Student: The target is Nlp, a transcriptional regulator from Burkholderiales, or possibly one domain of it: MTMDTQKCMQPKDWHPADVKAALEKRGVSLRKLAKTHGYSHFQRVLTTHWWAAEQIVAAALGLRAEEIWPSRYEVSRERAKNRTSEVAPV

The starting binder is a nanobody: EVQLVESGGGLVQAGGSLRLSCAASGFTGSTLYDGWYRQAPGKQRVVVASILYNGITLYPDSVKGRFTISRDNAKNTVYLQMNSLKPEDTAVYYCAKVYLSGGLITHWGQGTQVTVSS

A model of the two together, with the target as the first chain:
């Protein structure tokens, strides 16, 4: 169980419940952040990559967005790692 | 008591520029976000710029590339540089300071009128 849980938890994204709990511990909620910034459907940040909403949540937690949702920022890393052999083989 | 005072509004021709200022007093906490909002007659107040505590700035597409929010922490002042102004930018502009004090608190300024003539 523990080893299977660790393997299944390879993605480092926070669980939606953990994001909500962390916000609540600071006296904040997704609803309050949405109201302050004038966004509708702000809870979609928990399941969908939405850069502006991610920055707002991360700021409220005192973190970088990639610390909360590392998988959402992997596309930039994959493009940087897309090099193939560029040198003629020996 | 926290007070926010906007200044720098006025009448300007389309294509022109204005710089708004929002001076804060009586605030001793840490800001999570500072923002500029606008409200046109008969419309809802909408965000046009935000600056987060870590310096990240956010803009809706309608003003992106034309408006720039900035902050001078030494003066406790937030600015909005508005370039390439259009008649549809005509509105009352408000600043807001968002912070934690037993919960999430928003303070609003009184507003400054910006009028862009064609």
């Amino acid at each position: 169980m523990t080893m299977d849980t660790q393997k299944c938890m390879q993605p480092k994204d926070w669980h939606p419940a953990d994001v909500k709990a962390a916000l609540e511990k600071r006296g904040v909620s997704l609803r309050k952040l949405a109201k302050t910034h004038g966004y509708s459907h702000f809870q979609r940040v928990l399941t969908t990559h939405w850069w502006a909403a991610e920055q707002i949540v991360a700021a409220a937690l005192g973190l970088r967005a990639e610390e909360i949702w590392p998988s959402r920022y992997e596309v930039s890393r994959e493009r940087a790692k897309n090099r193939t052999s560029e040198v003629a083989p020996v | 008591e926290v007070q926010l005072v906007e200044s720098g509004g006025g009448l300007v021709q389309a294509g022109g520029s204005l710089r708004l200022s929002c001076a804060a007093s009586g605030f001793t906490g840490s800001t999570l976000y500072d923002g500029w909002y606008r409200q046109a007659p008969g419309k809802q107040r909408v965000v046009v710029a935000s600056i987060l505590y870590n310096g990240i700035t956010l803009y809706p597409d309608s003003v992106k590339g034309r408006f720039t929010i900035s902050r001078d922490n030494a003066k406790n002042t937030v600015y909005l540089q508005m370039n390439s102004l259009k008649p549809e930018d005509t509105a009352v502009y408000y600043c807001a300071k968002v912070y934690l004090s037993g919960g999430l608190i928003t303070h609003w300024g009184q507003g400054t009128q910006v009028t862009v003539s064609s």

Where do they meet?

Tutor: Mostly along the target's helices. With each chain numbered sequentially, binder Leu32 and Tyr33 in CDR1 cover a patch of target Leu33, His37, Ile56, Ala59 and Ala60. CDR2 lies along the target helix from Trp51 to Ala59, while CDR3 reaches target Gly27, Val28, Lys32, Leu33 and Thr36. All structures and binding effects here are a model's predictions, not measurements.

Student: Binder Asn54 in CDR2 has no steady contact. Will Asn54Thr let the binder engage the target more strongly?

Tutor: No, about as strongly, by prediction. Threonine finds no lasting partner either, and the starting design remains the current lead.

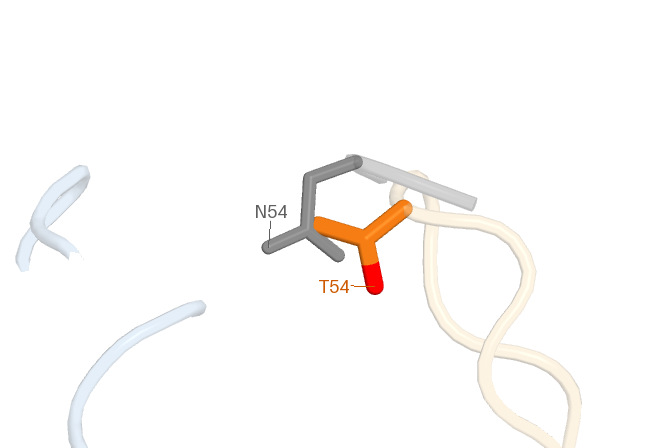
Asn54Thr, with the old side chain gray and the new one orange; target residues, blue in other close-ups, are too distant to appear. In every panel, a dashed line is a polar contact in that particular model; the text goes by what most predictions agree on, which may be fewer bonds.

Student: Binder Leu32 touches target Ala60, and binder Leu52 meets target Gln55 and Ala59. Binder Tyr33 rests on target Leu33, His37, Ile56 and Ala59, hydrogen-bonding to the target backbone at Ile56 and Ala60. Do Leu32Val, Tyr33Ala and Leu52Asp together compromise recognition?

Tutor: Yes, predicted recognition suffers badly, and no reliable binding arrangement emerges. Shrinking two side chains and adding a charge probably undermines hydrophobic packing, though no single edit can be blamed.

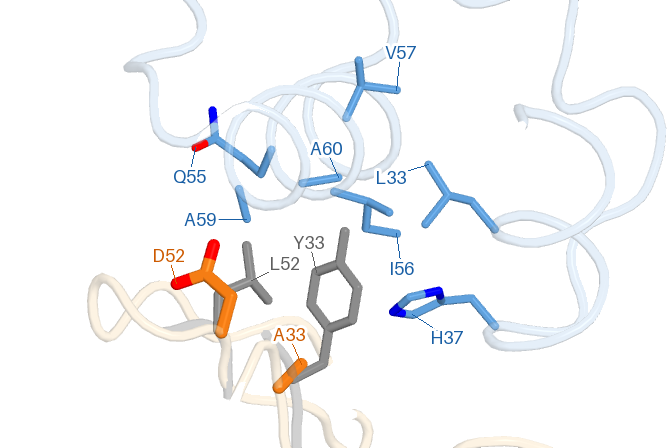
Tyr33Ala and Leu52Asp, overlaid on the earlier pose near target His37, Gln55, Ile56 and Ala59.

Student: Binder Val98 in CDR3 sits against target Thr36. Is Val98Ile a gain-of-affinity substitution?

Tutor: Yes, predicted affinity improves. Isoleucine meets the same threonine, and its extra carbon may fill the space better while keeping valine's branched shape. This mutant becomes the current lead.

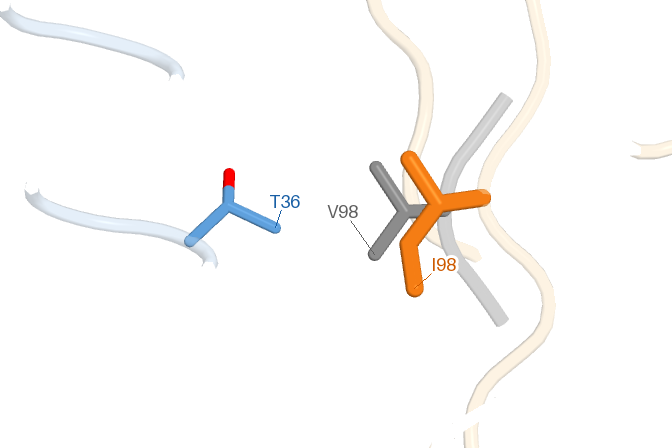
Val98Ile beside target Thr36.

Student: Binder Leu104 in CDR3 now rests on target Val28. What would you expect Leu104Ile to do to binding?

Tutor: Probably weaken it. Isoleucine contacts target Lys32 instead, and binder Leu32 gains target Ala59. Branching closer to the backbone may fit less well against the target's valine.

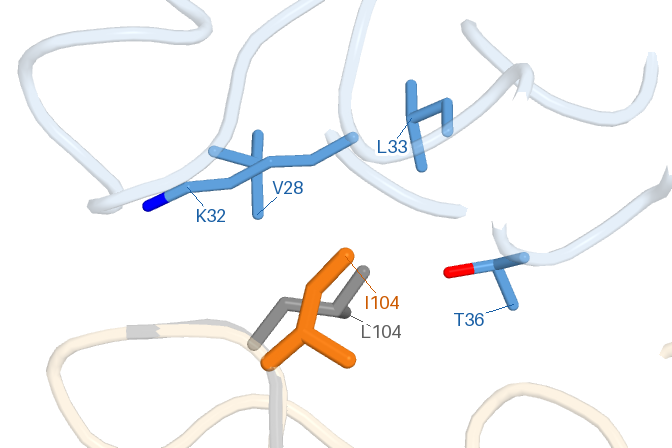
Leu104Ile near target Val28, Lys32, Leu33 and Thr36.

Student: Binder Tyr33 still covers its patch and bonds to the backbone of target Ile56. Does Tyr33Lys confer improved recognition?

Tutor: No, predicted recognition worsens greatly, with no dependable placement of the binder. Lysine lacks the broad ring and would presumably bury a charge among mostly nonpolar residues.

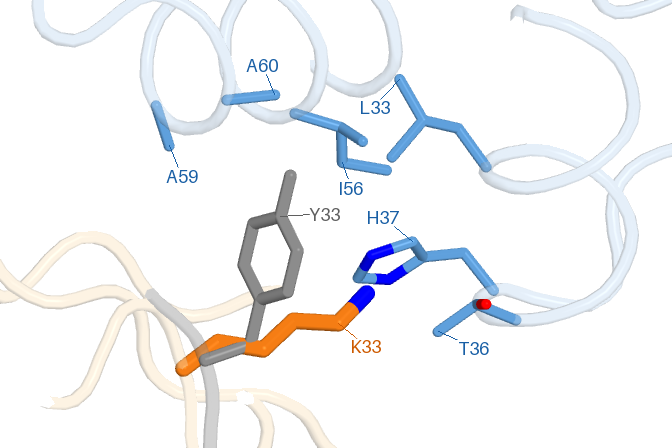
Tyr33Lys, overlaid on the earlier pose near target Leu33, His37, Ile56 and Ala59.

Student: Back at binder Leu104, against target Val28, would Leu104Arg make a stronger or a weaker candidate?

Tutor: Far weaker in the model, which cannot settle on a complex. Arginine would bring positive charge close to target Lys32 and probably suits the valine poorly.

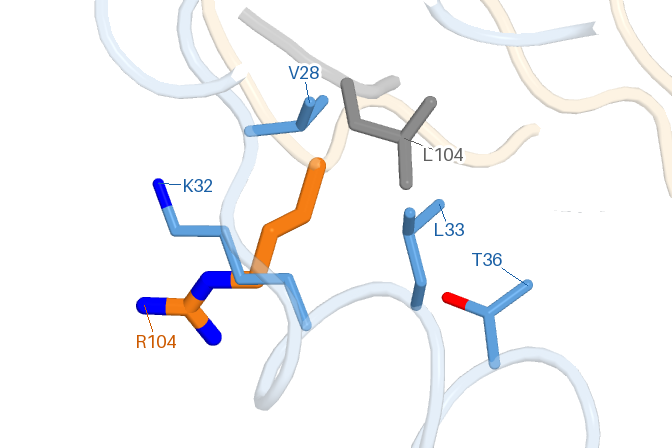
Leu104Arg near target Val28, Lys32, Leu33 and Thr36.

Student: Binder Leu32 only grazes target Ala59 and Ala60. Will Leu32Phe let the binder engage more strongly?

Tutor: No, less strongly, by prediction. The ring packs against both alanines and target Leu33, which binder Leu104 also reaches. But binder Tyr33 loses its packing with target Leu33 and Ile56, along with its backbone hydrogen bond. The larger residue seems to gain contacts by crowding its neighbour.

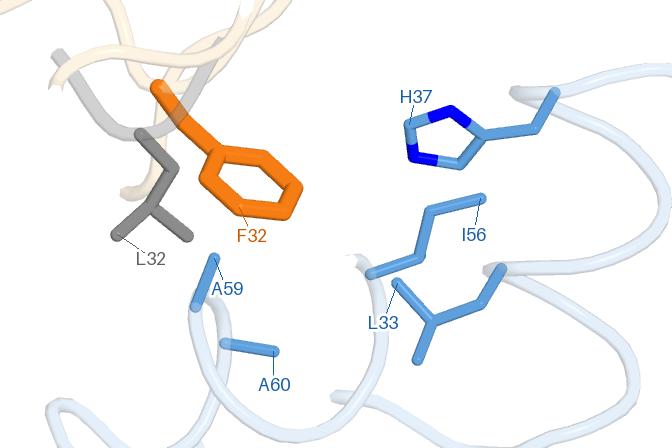
Leu32Phe near target Leu33, Ala59 and Ala60.

Student: Binder Thr57 in CDR2 brushes target Trp51. Does Thr57Ile compromise recognition?

Tutor: Yes, modelled recognition is compromised. Isoleucine makes only a glancing contact with target Ala88, and such marginal contacts do not explain the loss.

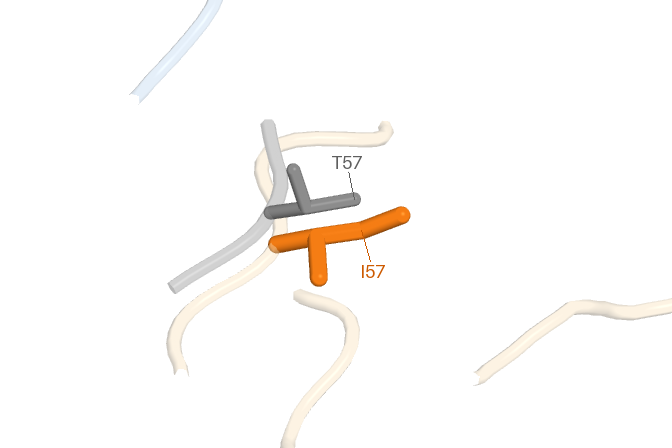
Thr57Ile, with no target residue near enough to draw.

Student: Binder Gly103 in CDR3 lightly touches target Arg26 and Gly27. Is Gly103Pro a gain-of-affinity substitution?

Tutor: No, it reduces predicted affinity. Proline skims only target Gly27, although binder Tyr33 regains its bond to the backbone of target Ala60. The loop may need a backbone shape that glycine allows and proline restricts.

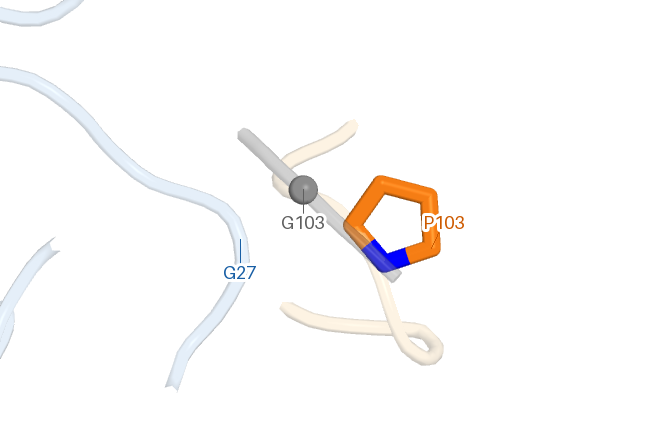
Gly103Pro near target Gly27, with the old binder overlaid on the new pose.

Student: In the current lead, binder Tyr33 contacts target Leu33, His37, Ile56 and Ala59, with a hydrogen bond to the target backbone. What would you expect from Tyr33Phe?

Tutor: Stronger predicted binding, and this mutant becomes the current lead. The ring now lies against target Thr36 and His37, without the hydrogen bond. Binder Ser50 gains packing and a hydrogen bond with that histidine, while binder Ile98 loses target Thr36. Removing the hydroxyl may free the ring to settle into a better arrangement around the histidine.

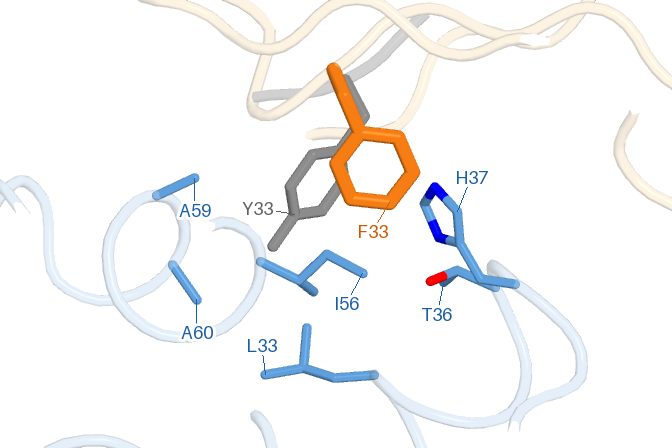
Tyr33Phe among target Leu33, Thr36, His37, Ile56 and Ala59.

Student: Binder Phe33 now meets target Thr36 and His37, binder Leu100 meets target Arg26, and binder Leu104 meets target Val28 and Lys32. Do Phe33Tyr, Leu100Ser and Leu104Tyr together improve recognition?

Tutor: No, predicted recognition is much worse. Binder Tyr33 recovers its backbone bonds and binder Tyr104 adds target Leu33, but binder Ser100 hardly reaches target Arg26. Binder Ser50 also loses its packing against target His37, and binder Leu32 loses target Ala60. Undoing a helpful edit and shortening a hydrophobic side chain may both contribute, but their shares are unknown.

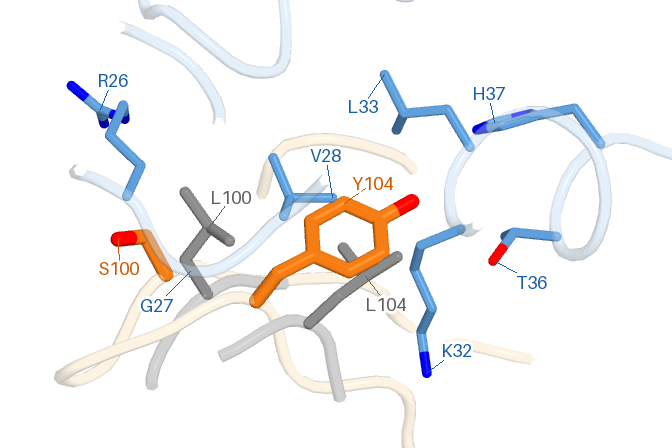
Leu104Tyr and Leu100Ser near target Arg26, Val28, Lys32 and Leu33.

Student: Binder Leu52 in CDR2 leans on target Gln55. Would Leu52Val make a stronger or a weaker candidate?

Tutor: Weaker, the model suggests. Valine loses the glutamine and just brushes target Ala59. Binder Phe33 shifts from target Thr36 toward target Ile56 and Ala59, and binder Ser50 no longer packs against target His37. Leucine's reach may help hold that whole arrangement in place.

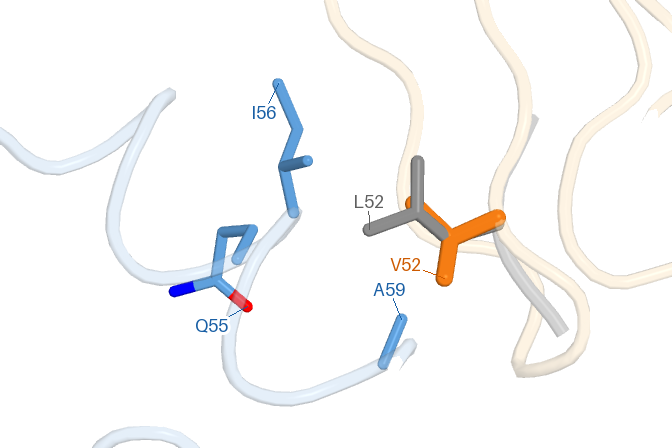
Leu52Val near target Gln55, Ile56 and Ala59.

Student: Binder Leu32 touches target Ala60, binder Leu52 touches target Gln55, and binder Leu58 covers target Trp51, Ala52 and Ile56. Will Leu32Val, Leu52Asp and Leu58Phe together strengthen engagement?

Tutor: No, expected engagement is far weaker, and the binder has no trustworthy position. Aspartate may be costly to bury against this helix, but it is never tested alone, and both other edits change the packing surface.

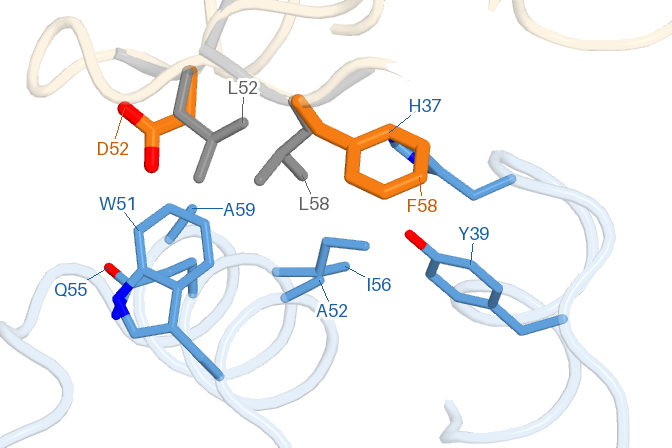
Leu58Phe and Leu52Asp, overlaid on the earlier pose near target Trp51, Ala52, Gln55 and Ile56.

Student: Binder Asn54 still lacks a steady partner. Does Asn54Thr compromise recognition in the current lead?

Tutor: No, predicted recognition is essentially unaffected. Binder Leu32 picks up target Ala59, but the threonine makes no stable contact, and the edit is not kept.

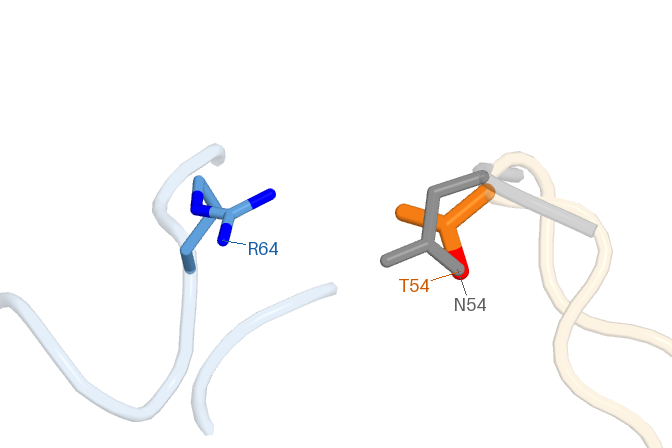
Asn54Thr with target Arg64.

Student: Binder Tyr53 rests on target Ala59, while binder Asn54 and Ser101 have no consistent contacts. Do Tyr53Asn, Asn54Thr and Ser101Ile together bring a gain in affinity?

Tutor: Yes, computed affinity improves, and all three enter the current lead. Binder Asn53 hydrogen-bonds to the backbone of target Ala59, and binder Thr54 and Leu32 pack against that alanine. In CDR3, Ile101 has no steady contact, but Leu100 gains target Ala60. The loops may fit more closely around the helix end. Asn54Thr alone is neutral, so the gain probably needs at least one of its companions.

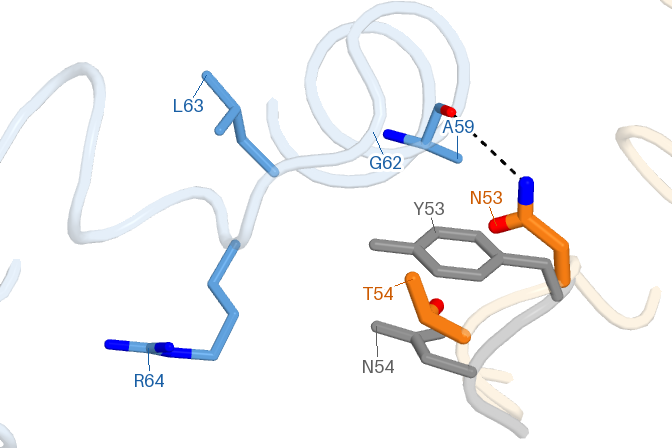
Tyr53Asn and Asn54Thr near target Ala59, Gly62, Leu63 and Arg64.

Student: Binder Phe33 contacts target Thr36 and His37, binder Leu52 contacts target Gln55 and Ala59, and binder Leu58 contacts target Trp51, Ala52 and Ile56. What would you expect Phe33Gln, Leu52Gln and Leu58Trp together to do to binding?

Tutor: Probably weaken it severely, and the model finds no convincing complex. Two hydrophobic side chains become polar and a third grows much bulkier, any of which could disrupt the fit.

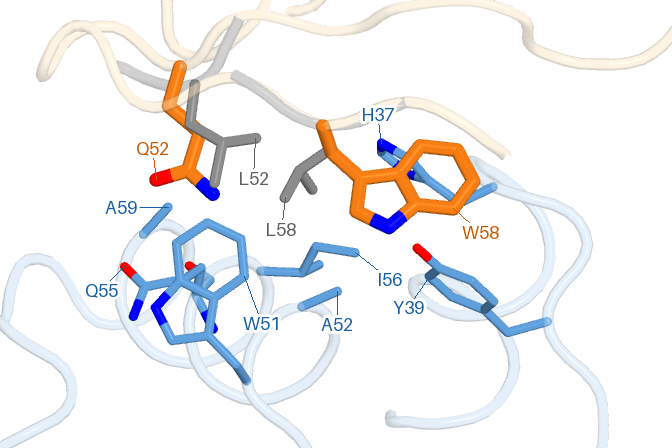
Leu58Trp and Leu52Gln, overlaid on the earlier pose near target Trp51, Ala52, Gln55 and Ile56.

Student: Binder Asn53 bonds to the backbone of target Ala59. Does Asn53Trp confer improved recognition?

Tutor: No, predicted recognition is about the same, so asparagine stays. Tryptophan keeps the bond and packs against target Ala59 and Gly62, while binder Thr54 loses that alanine. The gains and the loss may cancel.

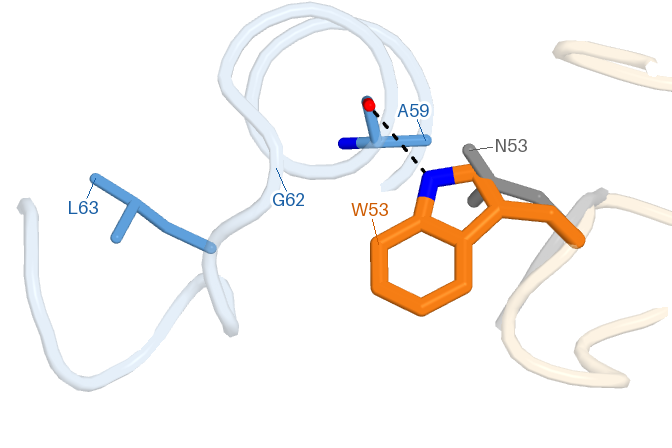
Asn53Trp near target Ala59, Gly62 and Leu63.

Student: Which design comes out best overall?

Tutor: The one carrying Tyr33Phe, Tyr53Asn, Asn54Thr, Val98Ile and Ser101Ile. It is predicted to bind far better than the start, with a confidently modelled interface.

Its sequence is: EVQLVESGGGLVQAGGSLRLSCAASGFTGSTLFDGWYRQAPGKQRVVVASILNTGITLYPDSVKGRFTISRDNAKNTVYLQMNSLKPEDTAVYYCAKIYLIGGLITHWGQGTQVTVSS

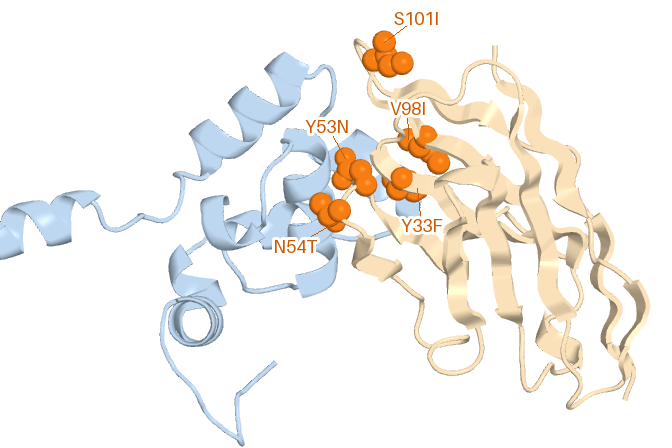
The final complex, with the target pale blue, the binder pale orange and the side chains that differ from the start as orange spheres.

Student: What does this target want from a binder?

Tutor: The predictions favor a largely hydrophobic face with carefully sized side chains. Binder Phe33 lies against target Thr36 and His37, supported by hydrogen bonds from binder Ser50 to the histidine and binder Tyr37 to the threonine's backbone. Leucine is preferred at binder position 32 beside target Ala59 and Ala60, at 52 against target Gln55, and at 104 against target Val28 and Lys32. Isoleucine does better than valine at binder position 98.

Binder Leu58 covers target Trp51, Ala52 and Ile56, and binder Leu100 reaches target Arg26, Val28 and Ala60, though neither is tested alone. Binder position 53 is more tolerant, bonding to the target backbone as either asparagine or tryptophan.

Within the binder, the predictions argue against positive charge at 33 or 104, branching near the backbone at 52 or 104, phenylalanine at 32, isoleucine at 57 and proline at 103. They also disfavor the combinations that put polar residues into the hydrophobic face, and extra contacts that displace a well-seated neighbour.